# Fitting a nanobody to a putative transmembrane protein

The surface this nanobody covers combines a loop and strand near the target's N-terminus, a turn between helical segments, and a late helix with its trailing loop. The target is a putative transmembrane protein from Pseudomonadota.

Target sequence: MHTHTFTHPILPERKVRTGFHWSALVFGTLWAFSEGLIAQGGRLAGVDAIAALLVTLDRNATPEVTVAATGLFFVKNVYCGIRASDWLEDALRQAGYRRIP

Starting nanobody: QVKLEESGGGLVQAGRSLRLSCAASEHTSLYNYMGWFRQAPGKERESVAVINLGDDKPSYADSVKGRFTISRDNAKKTLYLQMNSLKPEDTAVYYCAALNLKMIGLTSWGQGTQVTVSS

A model of the two together, with the target as the first chain:
Amino acid sequence: MHTHTFTHPILPERKVRTGFHWSALVFGTLWAFSEGLIAQGGRLAGVDAIAALLVTLDRNATPEVTVAATGLFFVKNVYCGIRASDWLEDALRQAGYRRIP
Amino acid sequence: QVKLEESGGGLVQAGRSLRLSCAASEHTSLYNYMGWFRQAPGKERESVAVINLGDDKPSYADSVKGRFTISRDNAKKTLYLQMNSLKPEDTAVYYCAALNLKMIGLTSWGQGTQVTVSS
Repeated sequence: MHTHTFTHPILPERKVRTGFHWSALVFGTLWAFSEGLIAQGGRLAGVDAIAALLVTLDRNATPEVTVAATGLFFVKNVYCGIRASDWLEDALRQAGYRRIP
Repeated sequence: QVKLEESGGGLVQAGRSLRLSCAASEHTSLYNYMGWFRQAPGKERESVAVINLGDDKPSYADSVKGRFTISRDNAKKTLYLQMNSLKPEDTAVYYCAALNLKMIGLTSWGQGTQVTVSS
């Protein structure tokens, strides 16, 4: 398991997991809000709303629509898992943290 | 997110003092730290002082220890930075910030106030 340690001259250090974030995969939009990533959380919630709308408009429970909506939700969560480290590291850098090699 | 407004910047002679103020637009209950950062021309933004909102414990960068004092007025939701014995190298844009170390994405910044110290 790889982590990057971020240090700050006057604030406590923080570690961020490199690569894929399993918590972001599992929790998706909720994970983003739990980290305070409001802009990302809002965009993710928009994708969730689209998936929900597709299912709601499909009164016949069409298998193709169900698979597409489930796929969209899953792909969105995979994207969260992949992008999580970049989003967290960018937020830490904006707060004045620097990564230790 | 909290809205932060800095004030108190200006031009002062070296050796003199200046007090910066930062007004928070609402209660800072979502945040556990507030602080002051500065950015000199051509340099990266650096931390100056922070205060833990839970216990009011301040922390200072080495370059300002003994000269600057961070404090806050919880009733007025105002953060202060008292800058004494100012030096020309203190010249920068000073930014107020609010942070939550467990929700780092909530980090909020003010627009900055210019402090210029002439020799």

All structures and binding effects here are computed, not measured. Numbering runs sequentially along each chain, without an antibody scheme.

Initially, binder residues 104 to 106 in CDR3, the third binding loop, form backbone hydrogen bonds with target Glu35 and Gly36. Binder Tyr33, Val50 and Leu101 gather around target Leu11, and framework Glu44 forms a salt bridge with target Arg98. Each step mutates the best design so far and is compared with it.

## Step 1

What happens with proline in place of Ser59 and phenylalanine in place of Gly105?

Prediction: The variant is expected to be a weaker binder. Ser59, in CDR2, grazes target Ile10, while Gly105 bonds to the backbone of target Glu35. The mutant has no reliable bound structure, so the cause stays open.

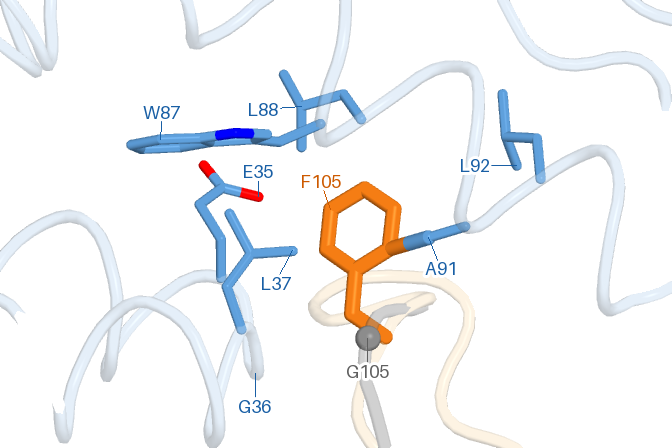
Phenylalanine (orange) in place of Gly105 (gray), with target residues (blue) including Glu35, Gly36 and Leu37. In every panel, a dashed line is a polar contact in that particular model; the description keeps to bonds found in a majority of the models.

## Step 2

What does glycine in place of Ser59 do?

Prediction: It is predicted to boost binding and is carried forward. Position 59 still only brushes target Ile10, but framework Ser47 trades its contact with Ile10 for a hydrogen bond to target His8. Removing the side chain may let this face settle differently.

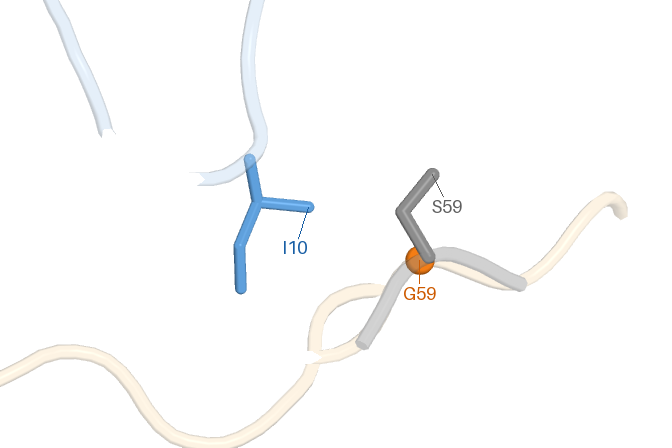
Glycine in place of Ser59, beside target Ile10.

## Step 3

How does serine in place of Gly105 fare?

Prediction: The predicted effect is negative. Serine rests against target Gly36 and Leu37 but loses the backbone bond to Glu35, and binder Ser47, Leu99 and Met103 also lose contacts. Even a small side chain appears to displace the loop.

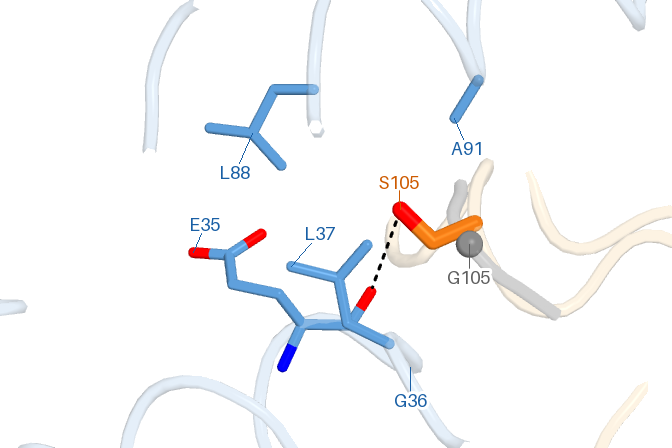
Serine in place of Gly105, near target Glu35, Gly36 and Leu37.

## Step 4

What follows from valine in place of Ile104?

Prediction: This mutation is predicted to diminish binding. Valine keeps the backbone bond to target Glu35 and the contacts with Ala91 and Leu92, but neither it nor binder Thr107 now rests on target Ala95. One carbon smaller, it probably covers too little of the helix.

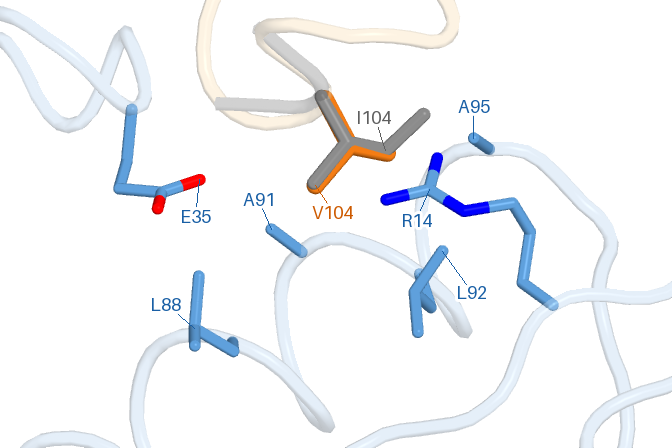
Valine in place of Ile104, with target Ala91, Leu92 and Ala95.

## Step 5

What about alanine in place of Tyr33, with isoleucine in place of Leu99?

Prediction: A much weaker binder is expected. Beforehand, Tyr33 in CDR1 lies against target Leu11, and Leu99 in CDR3 against target Ala95. Both nonpolar contacts could suffer, but no dependable complex emerges to show it.

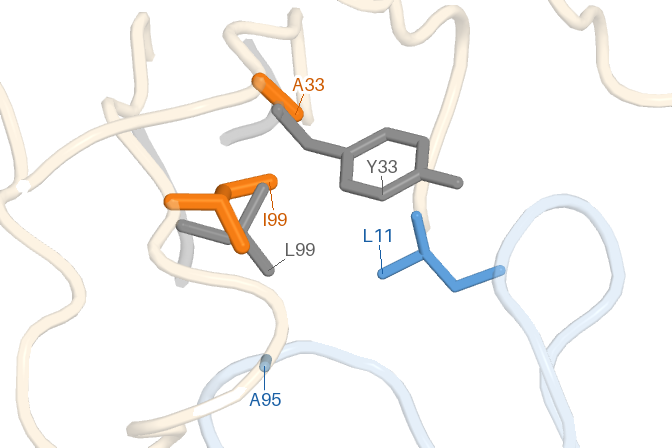
Alanine in place of Tyr33 and isoleucine in place of Leu99, with target Leu11 and Ala95.

## Step 6

What does serine in place of Lys102 do?

Prediction: The predicted effect is about neutral, and lysine stays. Either residue at this CDR3 position only skims target Ser34 and Glu35, suggesting that the positive charge contributes little.

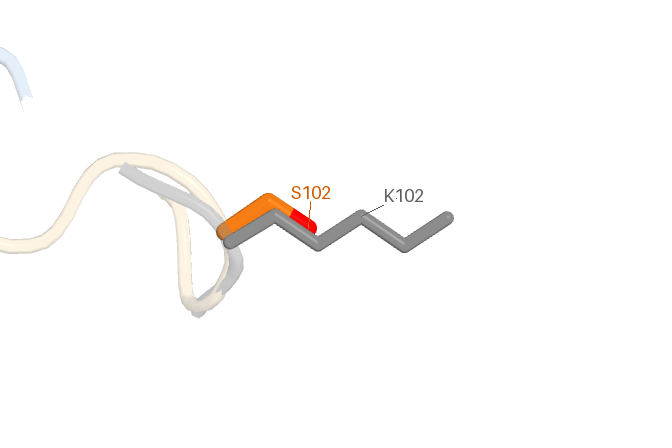
Serine in place of Lys102, with no target residue near enough to draw.

## Step 7

How does the design respond to aspartate in place of Ile104?

Prediction: It is expected to be a weaker binder. Aspartate gains a salt bridge with target Arg14 and still touches Leu92, but loses Ala91, Ala95 and the backbone bond to Glu35, whose like charge is now close. New contacts from binder Gln1, Asn100 and Leu101 apparently cannot offset these and other losses.

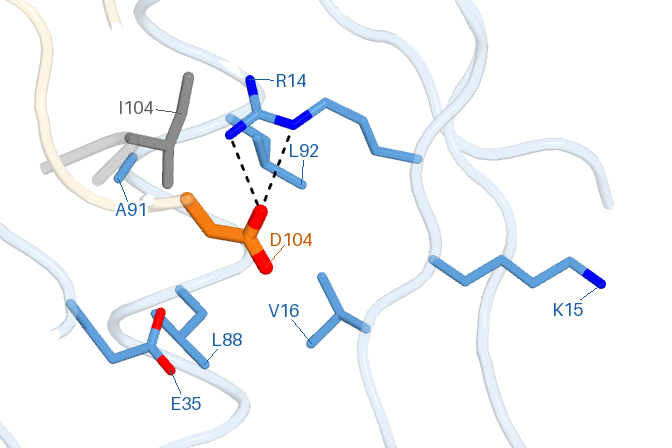
Aspartate in place of Ile104, with target Arg14, Glu35 and Leu92.

## Step 8

What comes of arginine in place of Gly59 and tyrosine in place of Gly105?

Prediction: The pair is predicted to diminish binding sharply. The glycines sit by target Ile10 and Glu35, respectively. Crowding by the large replacements is plausible, though the mutant cannot be placed on the target with confidence.

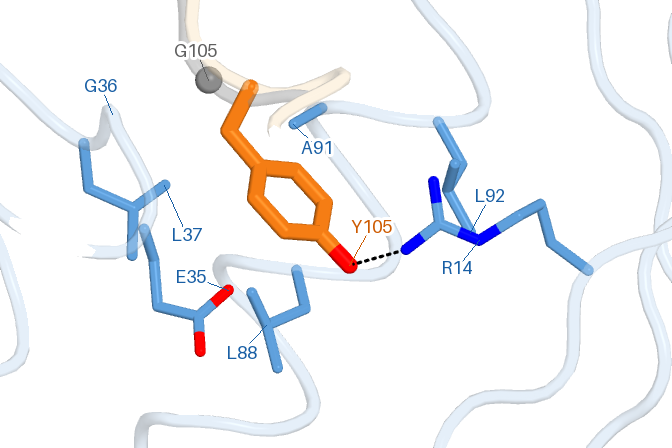
Tyrosine in place of Gly105, with target Glu35, Leu37 and Leu88.

## Step 9

What is the effect of serine in place of Tyr33 and valine in place of Gly105?

Prediction: The predicted effect is strongly negative. Serine removes the ring that meets target Leu11, and valine adds a branched side chain where the backbone bonds to target Glu35. No trustworthy structure results, and their separate effects are unknown.

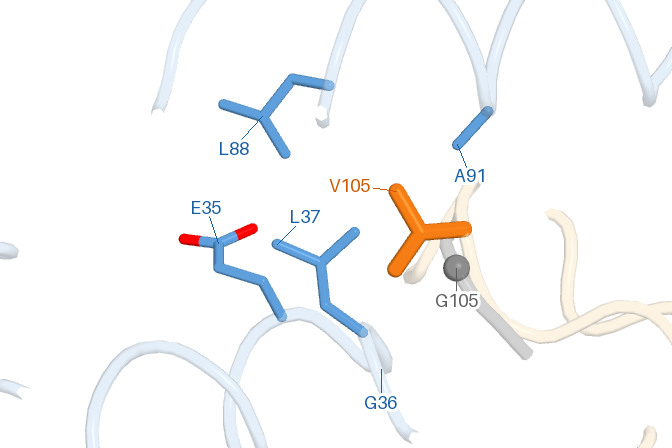
Valine in place of Gly105, with target Glu35, Gly36 and Leu37.

## Step 10

How do asparagine in place of Tyr33 and histidine in place of Met103 fare?

Prediction: Together they are predicted to diminish binding. Asparagine loses target Leu11, and histidine touches only target Glu35 where methionine spans Ser34 through Gly36. Binder Ile104 also loses its backbone bond. Either polar replacement may be a poor substitute for the original packing.

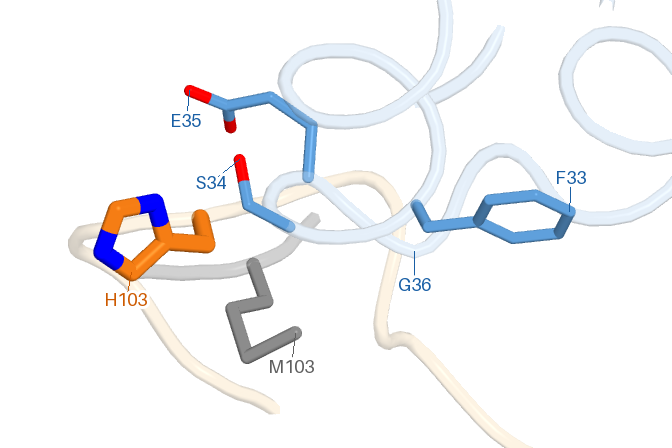
Histidine in place of Met103, with target Ser34, Glu35 and Gly36.

## Step 11

What happens with leucine in place of Gly59?

Prediction: A weaker binder is expected. Leucine and binder Ser47 both settle against target Ile10, while Ser47 gives up its hydrogen bond to target His8. Ser47 thus reverts to its starting contact, hinting that bulk at 59 imposes a less favorable fit.

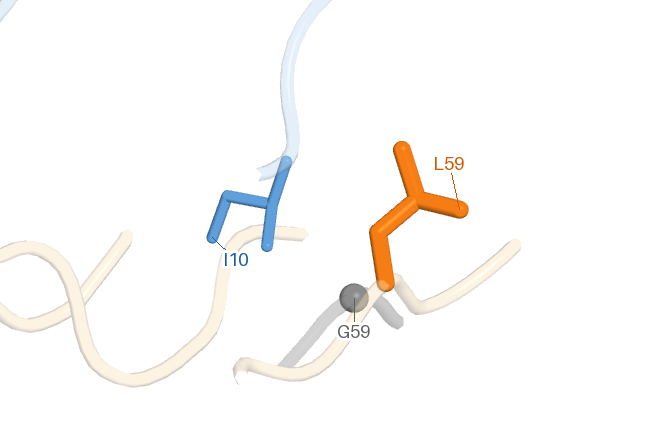
Leucine in place of Gly59, beside target Ile10.

## Step 12

What follows from glycine in place of Val50?

Prediction: The predicted effect is positive, so Gly50 joins Gly59 in the best design so far. This CDR2 position stops packing against target Ile10 and Leu11. Meanwhile, framework Phe37 reaches target Gly96, binder Ser47 shifts from target His8 to Pro9, and binder Thr107 loosens from target Ala95. Less bulk may let the framework sit more snugly.

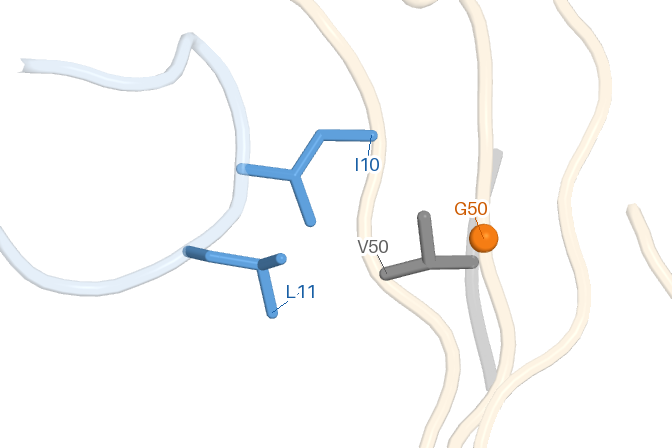
Glycine in place of Val50, with target Ile10 and Leu11.

## Step 13

What about aspartate in place of Gly59, with methionine in place of Leu106?

Prediction: This variant is expected to be a far weaker binder. Before mutation, Gly59 borders nonpolar target Ile10, while Leu106 bonds to the backbone of target Gly36 and leans on Ile38. A charge beside Ile10 could be costly, but the new arrangement is too uncertain to tell.

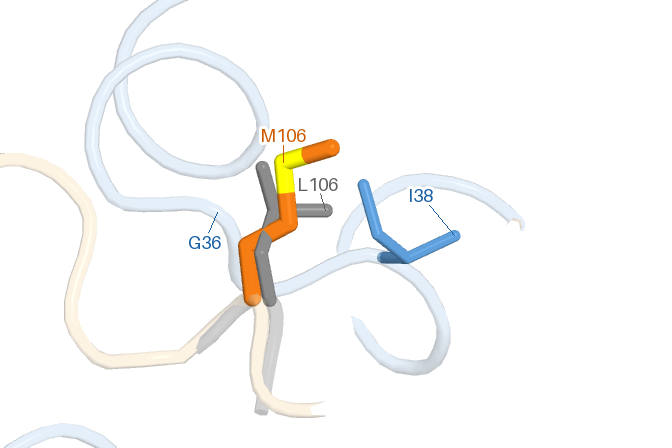
Methionine in place of Leu106, with target Gly36 and Ile38.

## Step 14

What comes of histidine in place of Ile104 and alanine in place of Gly105?

Prediction: They are predicted to diminish binding greatly. Both original residues bond to the backbone of target Glu35, and Ile104 also covers the late helix. No reliable complex is obtained, although steps 3, 4 and 7 suggest that both positions are sensitive.

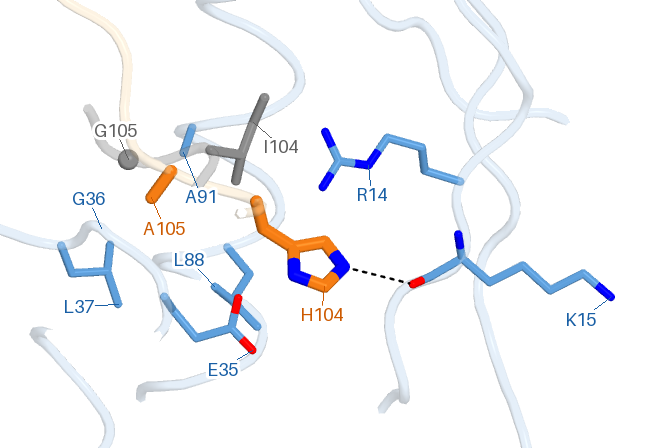
Histidine in place of Ile104 and alanine in place of Gly105, with target Arg14, Glu35 and Ala91.

## Step 15

What does serine in place of Gly59 do?

Prediction: The predicted effect is large and negative. Serine and binder Ser47 press against target Ile10, which glycine only grazes, and binder Phe37 loses target Gly96. As with leucine, added contact here may come at the expense of the wider fit.

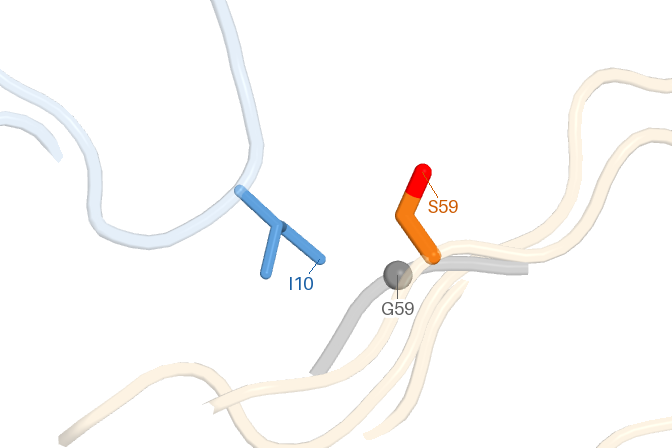
Serine in place of Gly59, beside target Ile10.

## Step 16

How do glycine in place of Asp56 and isoleucine in place of Thr107 fare?

Prediction: The result is expected to be a stronger binder, and both mutations are kept. Position 56, in CDR2, has no lasting target contact before or after, and 107, in CDR3, stays at the fringe of target Gln94 and Ala95. Binder Phe37 loses target Gly96, and binder Leu106 loses target Ile38. These contacts do not explain the gain, and neither mutation can be credited alone.

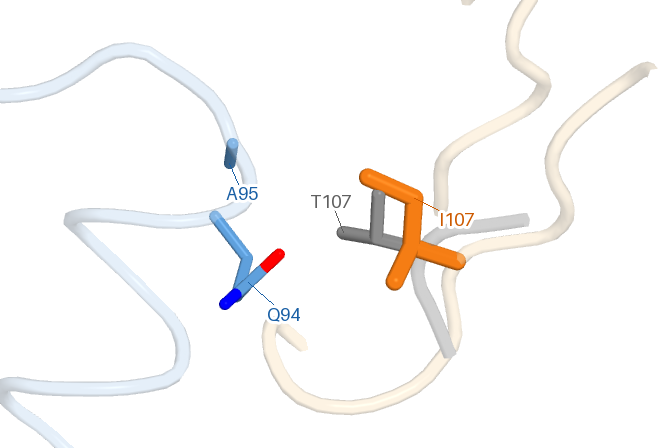
Isoleucine in place of Thr107, with target Gln94 and Ala95.

## Step 17

What happens with serine in place of both Asp55 and Gly59?

Prediction: The combination is predicted to diminish binding. Neither residue at CDR2 position 55 steadily engages the target, while Ser59 again lies against target Ile10. Step 15 makes position 59 the likelier cause, without excluding 55.

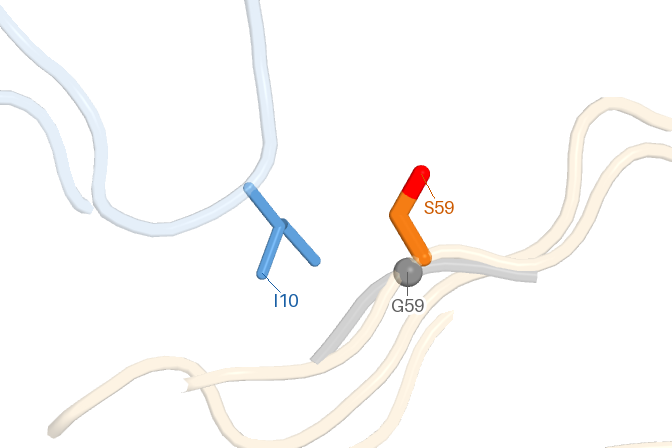
Serine in place of Gly59, next to target Ile10.

## Step 18

What is the effect of isoleucine in place of both Leu99 and Leu106?

Prediction: A much weaker binder is expected. Leu99 now only brushes target Ala95, and Leu106 bonds to the backbone of target Gly36. Branching nearer the backbone might distort CDR3, but there is no dependable structure to confirm this.

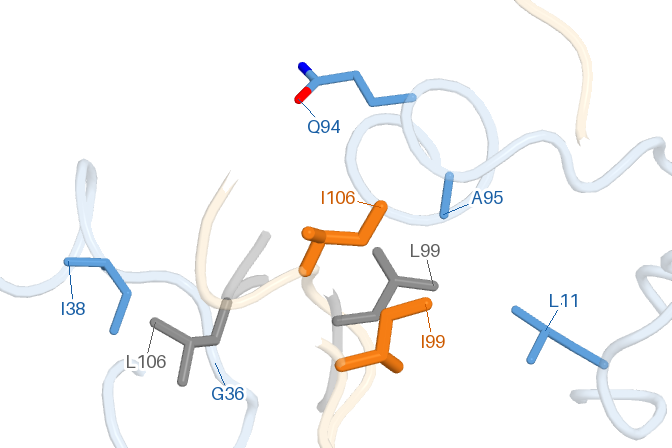
Isoleucine in place of Leu99 and Leu106, with target Gly36, Ile38 and Ala95.

## The final design and what the target wants

The best design overall comes from step 16 and carries Gly50, Gly56, Gly59 and Ile107. It is expected to be a far stronger binder than the starting nanobody, and its interface is modelled with confidence.

Final sequence: QVKLEESGGGLVQAGRSLRLSCAASEHTSLYNYMGWFRQAPGKERESVAGINLGDGKPGYADSVKGRFTISRDNAKKTLYLQMNSLKPEDTAVYYCAALNLKMIGLISWGQGTQVTVSS

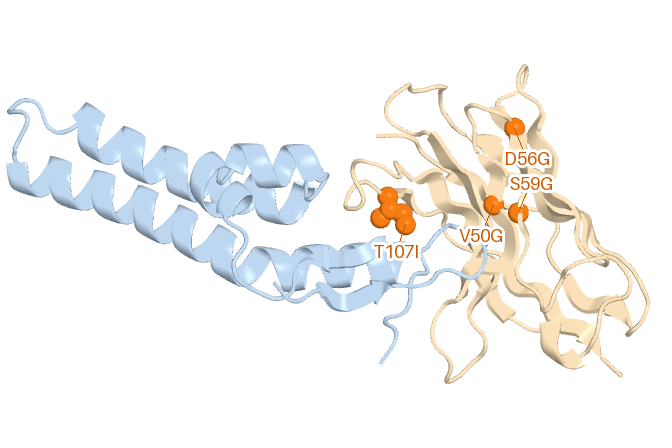
The final complex, with the target pale blue, the binder pale orange and side chains that differ from the start as orange spheres.

The predictions favor a CDR3 whose backbone at 104 to 106 pairs with target Glu35 and Gly36. That suggests keeping glycine at 105 and, at 104, a nonpolar side chain like isoleucine that reaches target Ala91, Leu92 and Ala95. Around this core, binder Met103 covers target Ser34 through Gly36, binder Tyr33 and Leu101 meet target Leu11, and acidic binder Glu44 pairs with target Arg98, though none of these is tested alone.

They also favor glycine at binder positions 50 and 59, apparently leaving room near target Ile10, and support Gly56 and Ile107 only as a pair. They argue against a side chain at 59 or 105 and a smaller or acidic residue at 104. Replacing binder Tyr33, Leu99, Met103 or Leu106 also looks risky, although that evidence comes entirely from paired mutations.